# Antibody mutations against a DUF1667 domain-containing protein

The target is a DUF1667 domain-containing protein from Thomasclavelia ramosa: MNDMEVIKLTCINCPLGCALEVRYIDEEYVVTGNRCIRGKKYALAEISNPTRILTTTIRVKNSPYMLSVKSNGGIAKDKIFECIQILKEIEVQAPISMNEIIVANILDSGIDIVATKSIGGDELYG

The starting antibody Fv is: VH: QVQLQQPGAELVKPGASVKVSCKASGYNIKISTIYWVKQRPGQGLEWIGRILVFEDKTNYNQKFKGKATLTVDKSSSTAYMQLSSLTSEDSAVYYCAIRAPRLYYTLEYWGQGTSVTVSS VL: DIVMTQSQKFMSTSVGDRVSVTCKASQNLGDRVAWYQQKPGQSPKALIYSASSRFSGVPDRFTGSGSGTDFTLTISNVQSEDLAEYFCQQALTYLLTFGAGTKLELK

The two are predicted to dock like this:
């Protein structure tokens, strides 16, 4: 974000839905348009910590097929590649239930990686 | 099957250091979080520290900062704990343990333990 | 630090009995509690995670229950091989703390 850029947000922390503006002025972020401190805190968190839902696949032991997984919350954008590298090293063993936790608290994020489908034990070699 | 192999016993003199090994087999150490736990005779379990191998990051129980140093050799799948400036209070059994990725801070796999005896 | 309190250091039992080992946490853990069994001269063995889920190979007679601050490990139909020490552990944070242990002894 540069010094002249204005980021516009809508506060979700109260029914007023304040229209917020965030500017970078004199090496600090300045929030305007909030009617309470919660709107200011929301705006600062949103611009400083963008997150994304991660989706990928995991190896299944004794199977040519992969297990589809997703994060059950937003993972910090700058941590997505690290998460993918960890998940490439994971191998699961059937049976796996839909929504089962595959990796708890990935990178100490408070976010889990969960299965998006079930795999039964009879869907494997041997 | 997952195994954590530790030496059975170490006899050391006061003031010396000891380095306890923990060799993992049947488990991918690269993505492991390895915990170390102390148990004095007839007493409970005390957490020493952990090493997050992928992140190359360590966290210590405050009581053990300056006493314990945790490292890992990924190529040999071996974790190490070095205890320095040994005293009789350091005589205990020391375990390595691994938290499985699917678990919140529960230690699924445990080494057999290394009995460290500090005597003059 | 989260304090885990096991108020009973020793419990006497007989084969075939039902016993309950209790554990109280100093703060709300939700279900983030583990239970371990340790036999003399052996390393701890993980029994229970997430307060009530058994690890593979743990007999059905071991049951974990509770949430929040009060947790219980119940052993039904006690066998001679169950005579061991039992530890609870808070699994909410990486700053692990354990209960002091409860030793199950034969009457």

The site spans a helical face (Glu82, Gln85, Ile86, Glu89), strand residues (Ile90, Val103, Ala104, Asp112) and a loop carrying Asn105, Leu107 and Asp108. Heavy-chain CDR-H1 and CDR-H2 initially lie along the helix, while CDR-H3 meets the strand and loop. Numbering runs sequentially along each chain.

All structures and effects here are a model's predictions, plausible but untested by experiment.

## Heavy-chain I31V+P101L

The predicted effect of I31V+P101L is strongly positive. Heavy-chain Val31 keeps isoleucine's contacts with target Glu89 and Ile90 and adds Ile86. Heavy-chain Leu101 retains proline's packing on Val103 and backbone hydrogen bond to Ala104, and also reaches Ile90. Better coverage of this hydrophobic patch probably helps, though the credit cannot be divided. This candidate becomes the current lead.

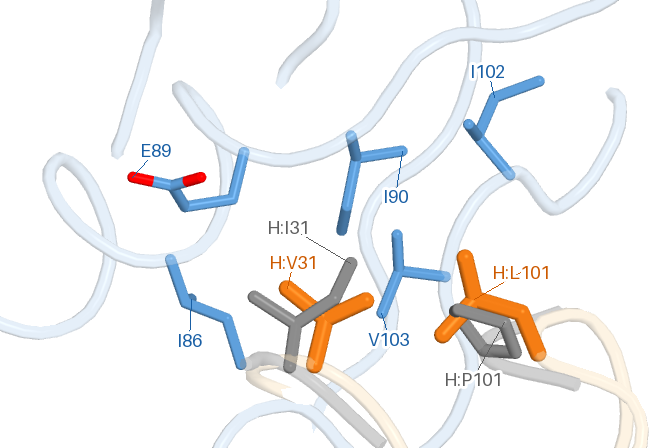
Heavy-chain P101L and I31V near target Ile86, Ile90 and Val103, with old side chains gray, new ones orange and target residues blue. Only one of the repeated predictions is pictured each time, with dashes for its possible hydrogen bonds; some don't hold up in repeat predictions, and the text doesn't count them.

## Heavy-chain V31F+F54N+E55K+L101I

With V31F+F54N+E55K+L101I, the antibody is predicted to bind much worse. The model cannot place it reliably, so its contacts are unknown. Every replaced residue touched the target, including heavy-chain Phe54 at Gln85, Ile86 and Leu107, and none can be blamed alone.

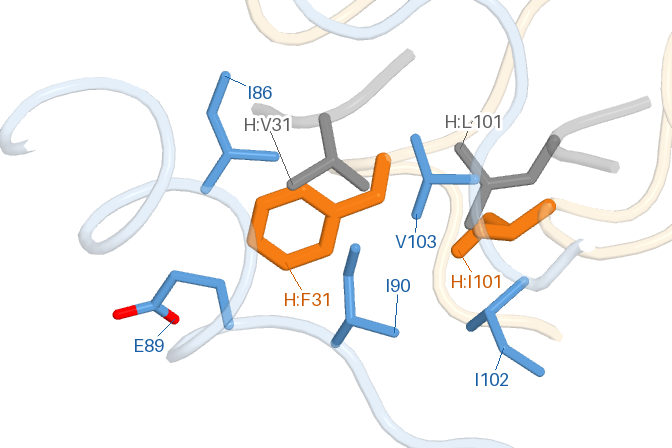
Heavy-chain L101I and V31F beside target Ile86, Ile90 and Val103.

## Heavy-chain T33Y+Y104P

T33Y+Y104P is expected to reduce affinity sharply. Heavy-chain Tyr33 gains a hydrogen bond to the target's Leu107 backbone. However, heavy-chain Pro104 touches only Ala104, whereas tyrosine also packed against Asn105 and hydrogen-bonded to Gly110 and Asp112. Losing that ring and hydroxyl plausibly outweighs the gain.

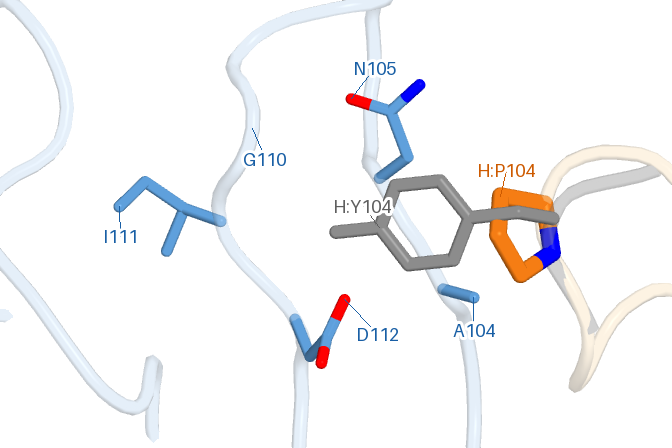
Heavy-chain Y104P near target Ala104, Asn105, Gly110 and Asp112.

## Heavy-chain T58I

T58I leaves predicted binding essentially unchanged. Neither side chain makes lasting contact with the target from this CDR-H2 position, so the current lead stays.

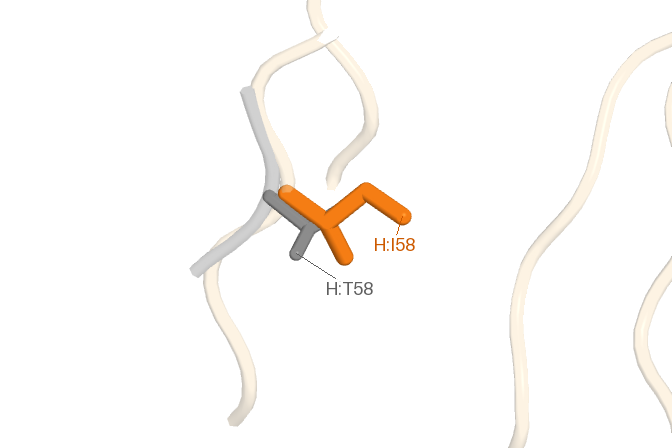
Heavy-chain T58I, with no target residue close enough to draw.

## Heavy-chain V31F+F54S+L103D+Y104Q

The V31F+F54S+L103D+Y104Q candidate is far less likely to bind, by the model. No dependable pose emerges. Removing the heavy-chain aromatics at 54 and 104 may cost packing, and Phe31 may crowd the target helix, but these remain guesses.

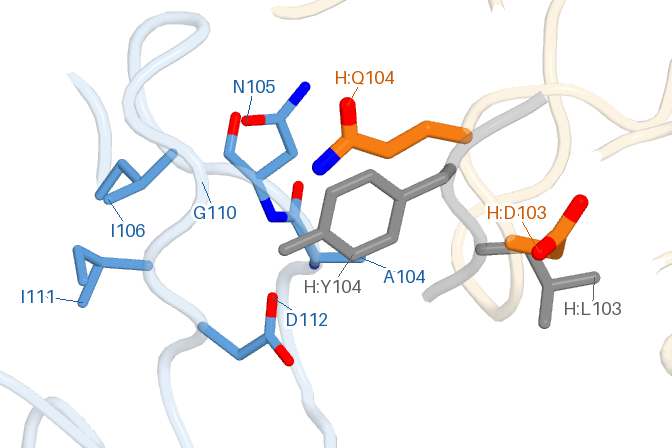
Heavy-chain Y104Q and L103D, laid onto the earlier pose, near target Ala104, Asn105 and Asp112.

## Heavy-chain L52P+F54Y+R99K+Y104W

The predicted effect of L52P+F54Y+R99K+Y104W is neutral. Heavy-chain Trp104 packs against target Asn105 and Gly110 without tyrosine's hydrogen bonds, suggesting that a large ring can partly substitute. Heavy-chain Tyr54 still covers Ile86 and Leu107, Pro52 loses contact with Asp108, and Lys99 only grazes Ala104, as arginine did. Heavy-chain Glu55 now sits uncomfortably near the target's acidic Glu82 and Asp108. These mutations are not kept.

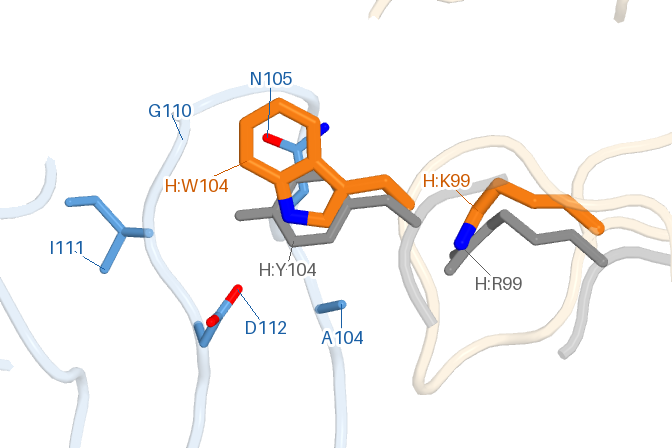
Heavy-chain Y104W and R99K near target Ala104, Asn105, Gly110 and Asp112.

## Light-chain D31N

D31N makes no appreciable difference to predicted binding. This CDR-L1 residue has no stable target contact with or without its charge, and the mutation is dropped.

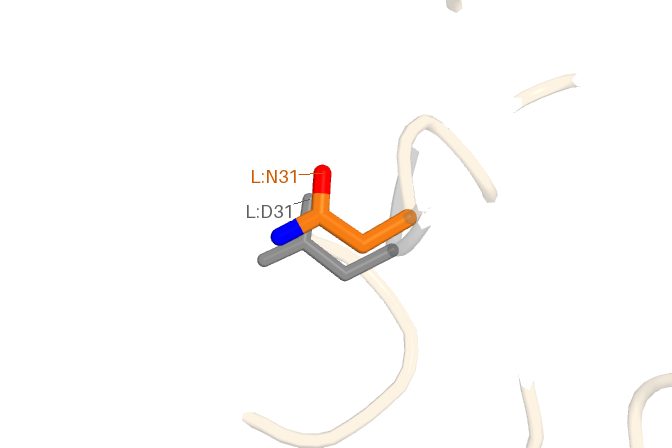
Light-chain D31N, with no target residue near enough to show.

## Heavy-chain T33Y+F54I+E55L+T106I

T33Y+F54I+E55L+T106I is predicted to improve binding. Heavy-chain Ile54 packs on target Ile86 and Glu89, where phenylalanine covered Gln85, Ile86 and Leu107. Heavy-chain position 55 moves from Leu107 to Glu82, Gln85 and Ile86. Leucine plausibly suits this acidic, partly hydrophobic helix better than glutamate, although no mutation is tested alone.

Heavy-chain Tyr33 only brushes the target and Ile106 makes no steady contact. Its presence in this candidate also points to Y104P as the likelier problem in T33Y+Y104P. All four mutations enter the current lead.

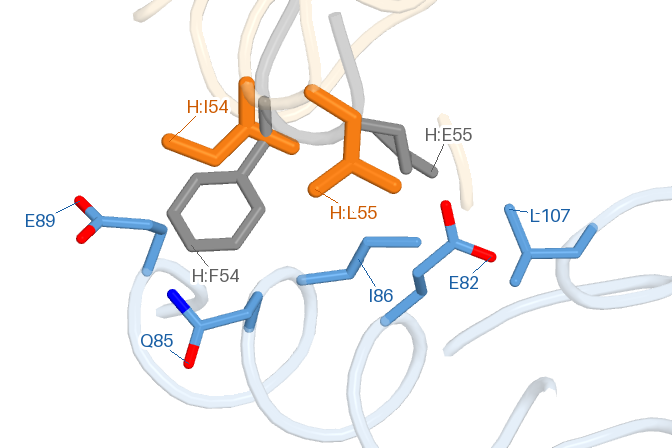
Heavy-chain F54I and E55L near target Glu82, Gln85, Ile86 and Glu89, with the old binder laid onto the new pose.

## Heavy-chain V31I+L101S

For V31I+L101S, the predicted effect is strongly negative. The pose becomes uncertain. The starting antibody accommodated heavy-chain Ile31, so suspicion falls on Ser101, which is small and polar beside the target's hydrophobic Ile90 and Val103.

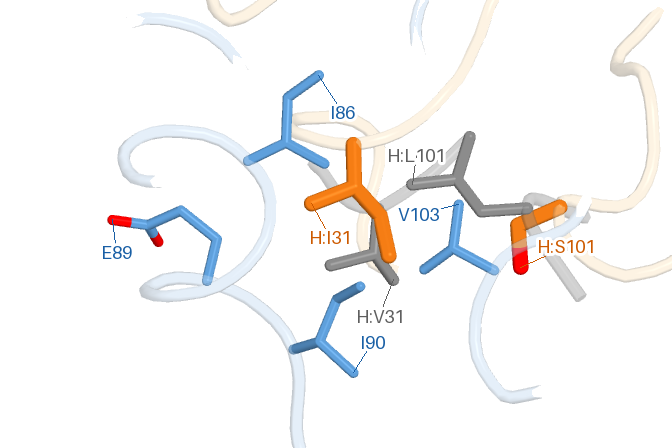
Heavy-chain V31I and L101S beside target Ile86, Glu89, Ile90 and Val103.

## Heavy-chain Y33F+L55R+Y104F and light-chain Y94L

Combining heavy-chain Y33F+L55R+Y104F with light-chain Y94L is predicted to impair binding severely. The model finds no convincing placement. Heavy-chain Phe104 lacks the hydroxyl that bonded to target Asp112, Arg55 puts charge where leucine packed on the helix, and light-chain Leu94 replaces a ring that rested on Asp108. Any of these could contribute.

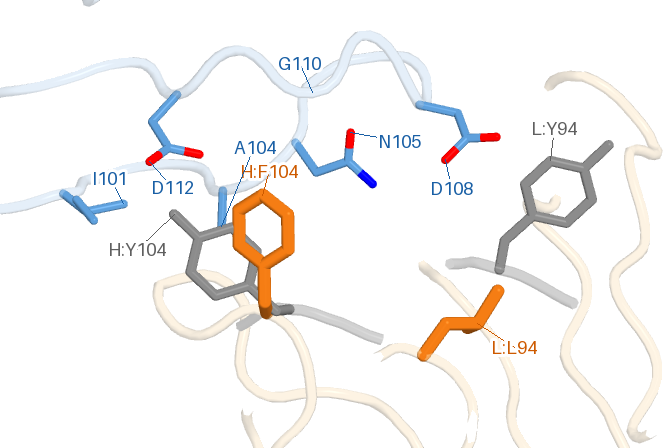
Heavy-chain Y104F and light-chain Y94L near target Asn105, Asp108 and Asp112.

## Heavy-chain K57P and light-chain L92Y

With heavy-chain K57P and light-chain L92Y, the antibody is predicted to bind about as well as before. Heavy-chain Pro57 gives up a salt bridge to target Glu82 but escapes the like charge of Lys79, and these may cancel. Light-chain position 92 goes from a glancing contact with Asn105 to none. Neither mutation is carried forward.

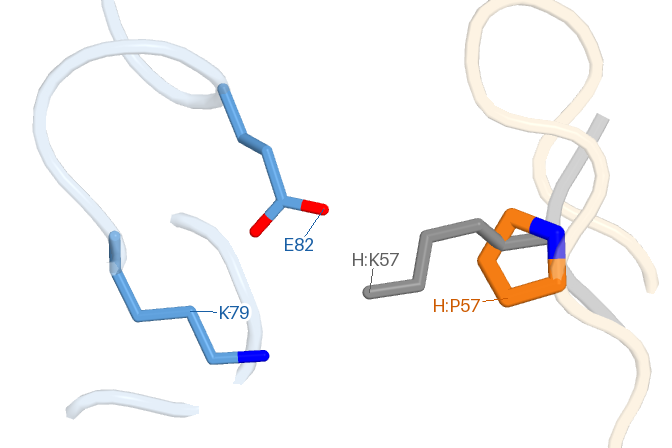
Heavy-chain K57P beside target Lys79 and Glu82.

## Heavy-chain Y104L

Y104L alone is expected to reduce affinity greatly. Heavy-chain Tyr104 packed against target Ile101, Ala104, Asn105 and Asp112 and hydrogen-bonded to Asp112, while leucine touches only Asn105. Neighboring heavy-chain Tyr105 loses its packing on Asn105 too. This isolated mutation suggests that hydrophobicity is not enough here without the reach of a large ring.

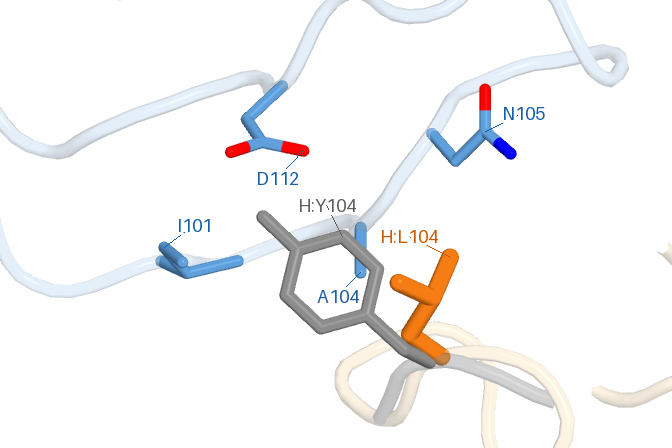
Heavy-chain Y104L near target Ile101, Ala104, Asn105 and Asp112.

## Heavy-chain V31H+R50Y+L55R+Y104I

By the model, V31H+R50Y+L55R+Y104I makes binding much less likely. The pose shifts. Heavy-chain His31 hydrogen-bonds to target Glu89 but leaves Ile90, and Tyr50 trades a salt bridge with Asp108 for a hydrogen bond and packing. Heavy-chain Arg55 pairs with Glu82 but approaches positive Lys79, while Ile104 retains only Asn105. The new polar contacts apparently cannot offset these losses.

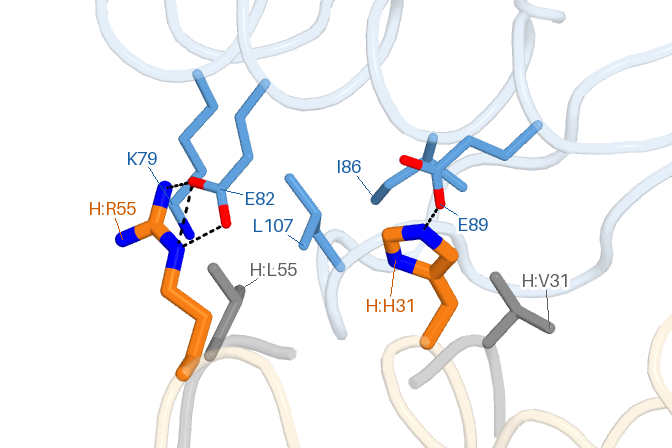
Heavy-chain L55R and V31H near target Lys79, Glu82 and Glu89, with the old binder laid onto the new pose.

## Heavy-chain L55M+R99K+Y105P and light-chain L92F

Heavy-chain L55M+R99K+Y105P with light-chain L92F is predicted to bind far worse. Heavy-chain Pro105 loses tyrosine's hydrogen bonds to target Asn105 and Asp108, perhaps the main cost. Heavy-chain Met55 no longer reaches Ile86, and Lys99 lacks arginine's bond to the Ala104 backbone. Light-chain Phe92 stays clear of the target.

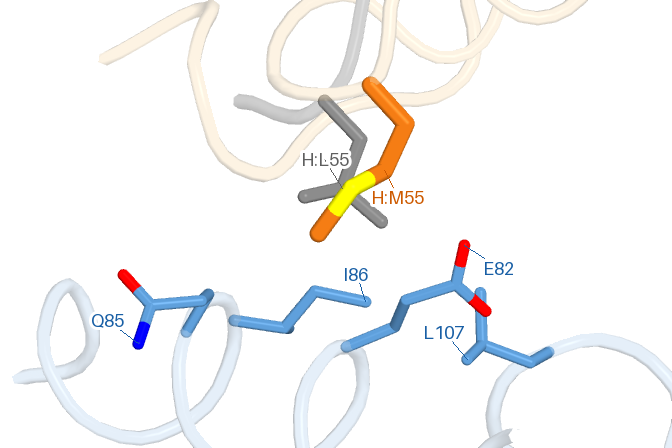
Heavy-chain L55M beside target Glu82, Gln85, Ile86 and Leu107.

## Heavy-chain R99M

R99M is expected to enhance affinity. Heavy-chain Met99 makes no steady target contact and loses arginine's hydrogen bond to the Ala104 backbone, so its own contacts do not explain the gain. Elsewhere, heavy-chain Lys30 forms a salt bridge with target Glu89, and Leu55 adds packing on Leu107. Removing the charge, which lysine preserved, may let the loops settle better. This candidate becomes the current lead.

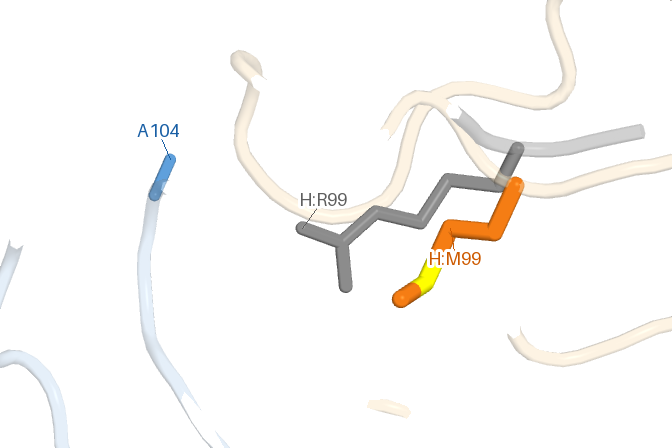
Heavy-chain R99M near target Ala104.

## The final design

The best design carries heavy-chain I31V+T33Y+F54I+E55L+R99M+P101L+T106I and an unchanged light chain. It has a confidently modelled interface and is predicted to bind far better than the start.

Its sequence is: VH: QVQLQQPGAELVKPGASVKVSCKASGYNIKVSYIYWVKQRPGQGLEWIGRILVILDKTNYNQKFKGKATLTVDKSSSTAYMQLSSLTSEDSAVYYCAIMALRLYYILEYWGQGTSVTVSS VL: DIVMTQSQKFMSTSVGDRVSVTCKASQNLGDRVAWYQQKPGQSPKALIYSASSRFSGVPDRFTGSGSGTDFTLTISNVQSEDLAEYFCQQALTYLLTFGAGTKLELK

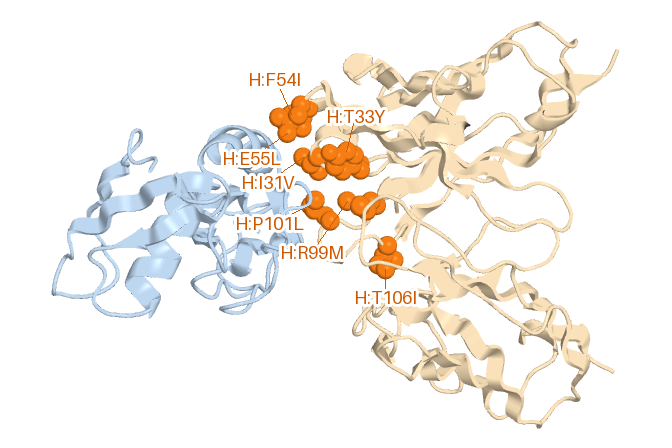
The final complex, with the target pale blue, the binder pale orange and side chains differing from the start as orange spheres.

## What the target wants

The predictions favor aliphatic side chains over the target's Ile86, Ile90, Val103 and Leu107, supplied by heavy-chain Val31, Ile54, Leu55 and Leu101, with the backbone of 101 bonded to Ala104. They favor a large aromatic at heavy-chain 104, with tyrosine able to bond to Asp112, and a tyrosine at 105 for Asn105 and Asp108. Around these, heavy-chain Lys30, Arg50 and Arg102 complement target Glu89, Asp108 and Glu100, while uncharged methionine is preferred at 99.

The clearest thing to avoid is a smaller, nonaromatic residue at heavy-chain 104. Bulky rings at 31, small polar residues at 54 or 101, positive charge at 55 and proline at 105 also accompany poor predictions, though only in combinations. Mutations at heavy-chain 58 and light-chain 31, both away from the target, show no predicted benefit.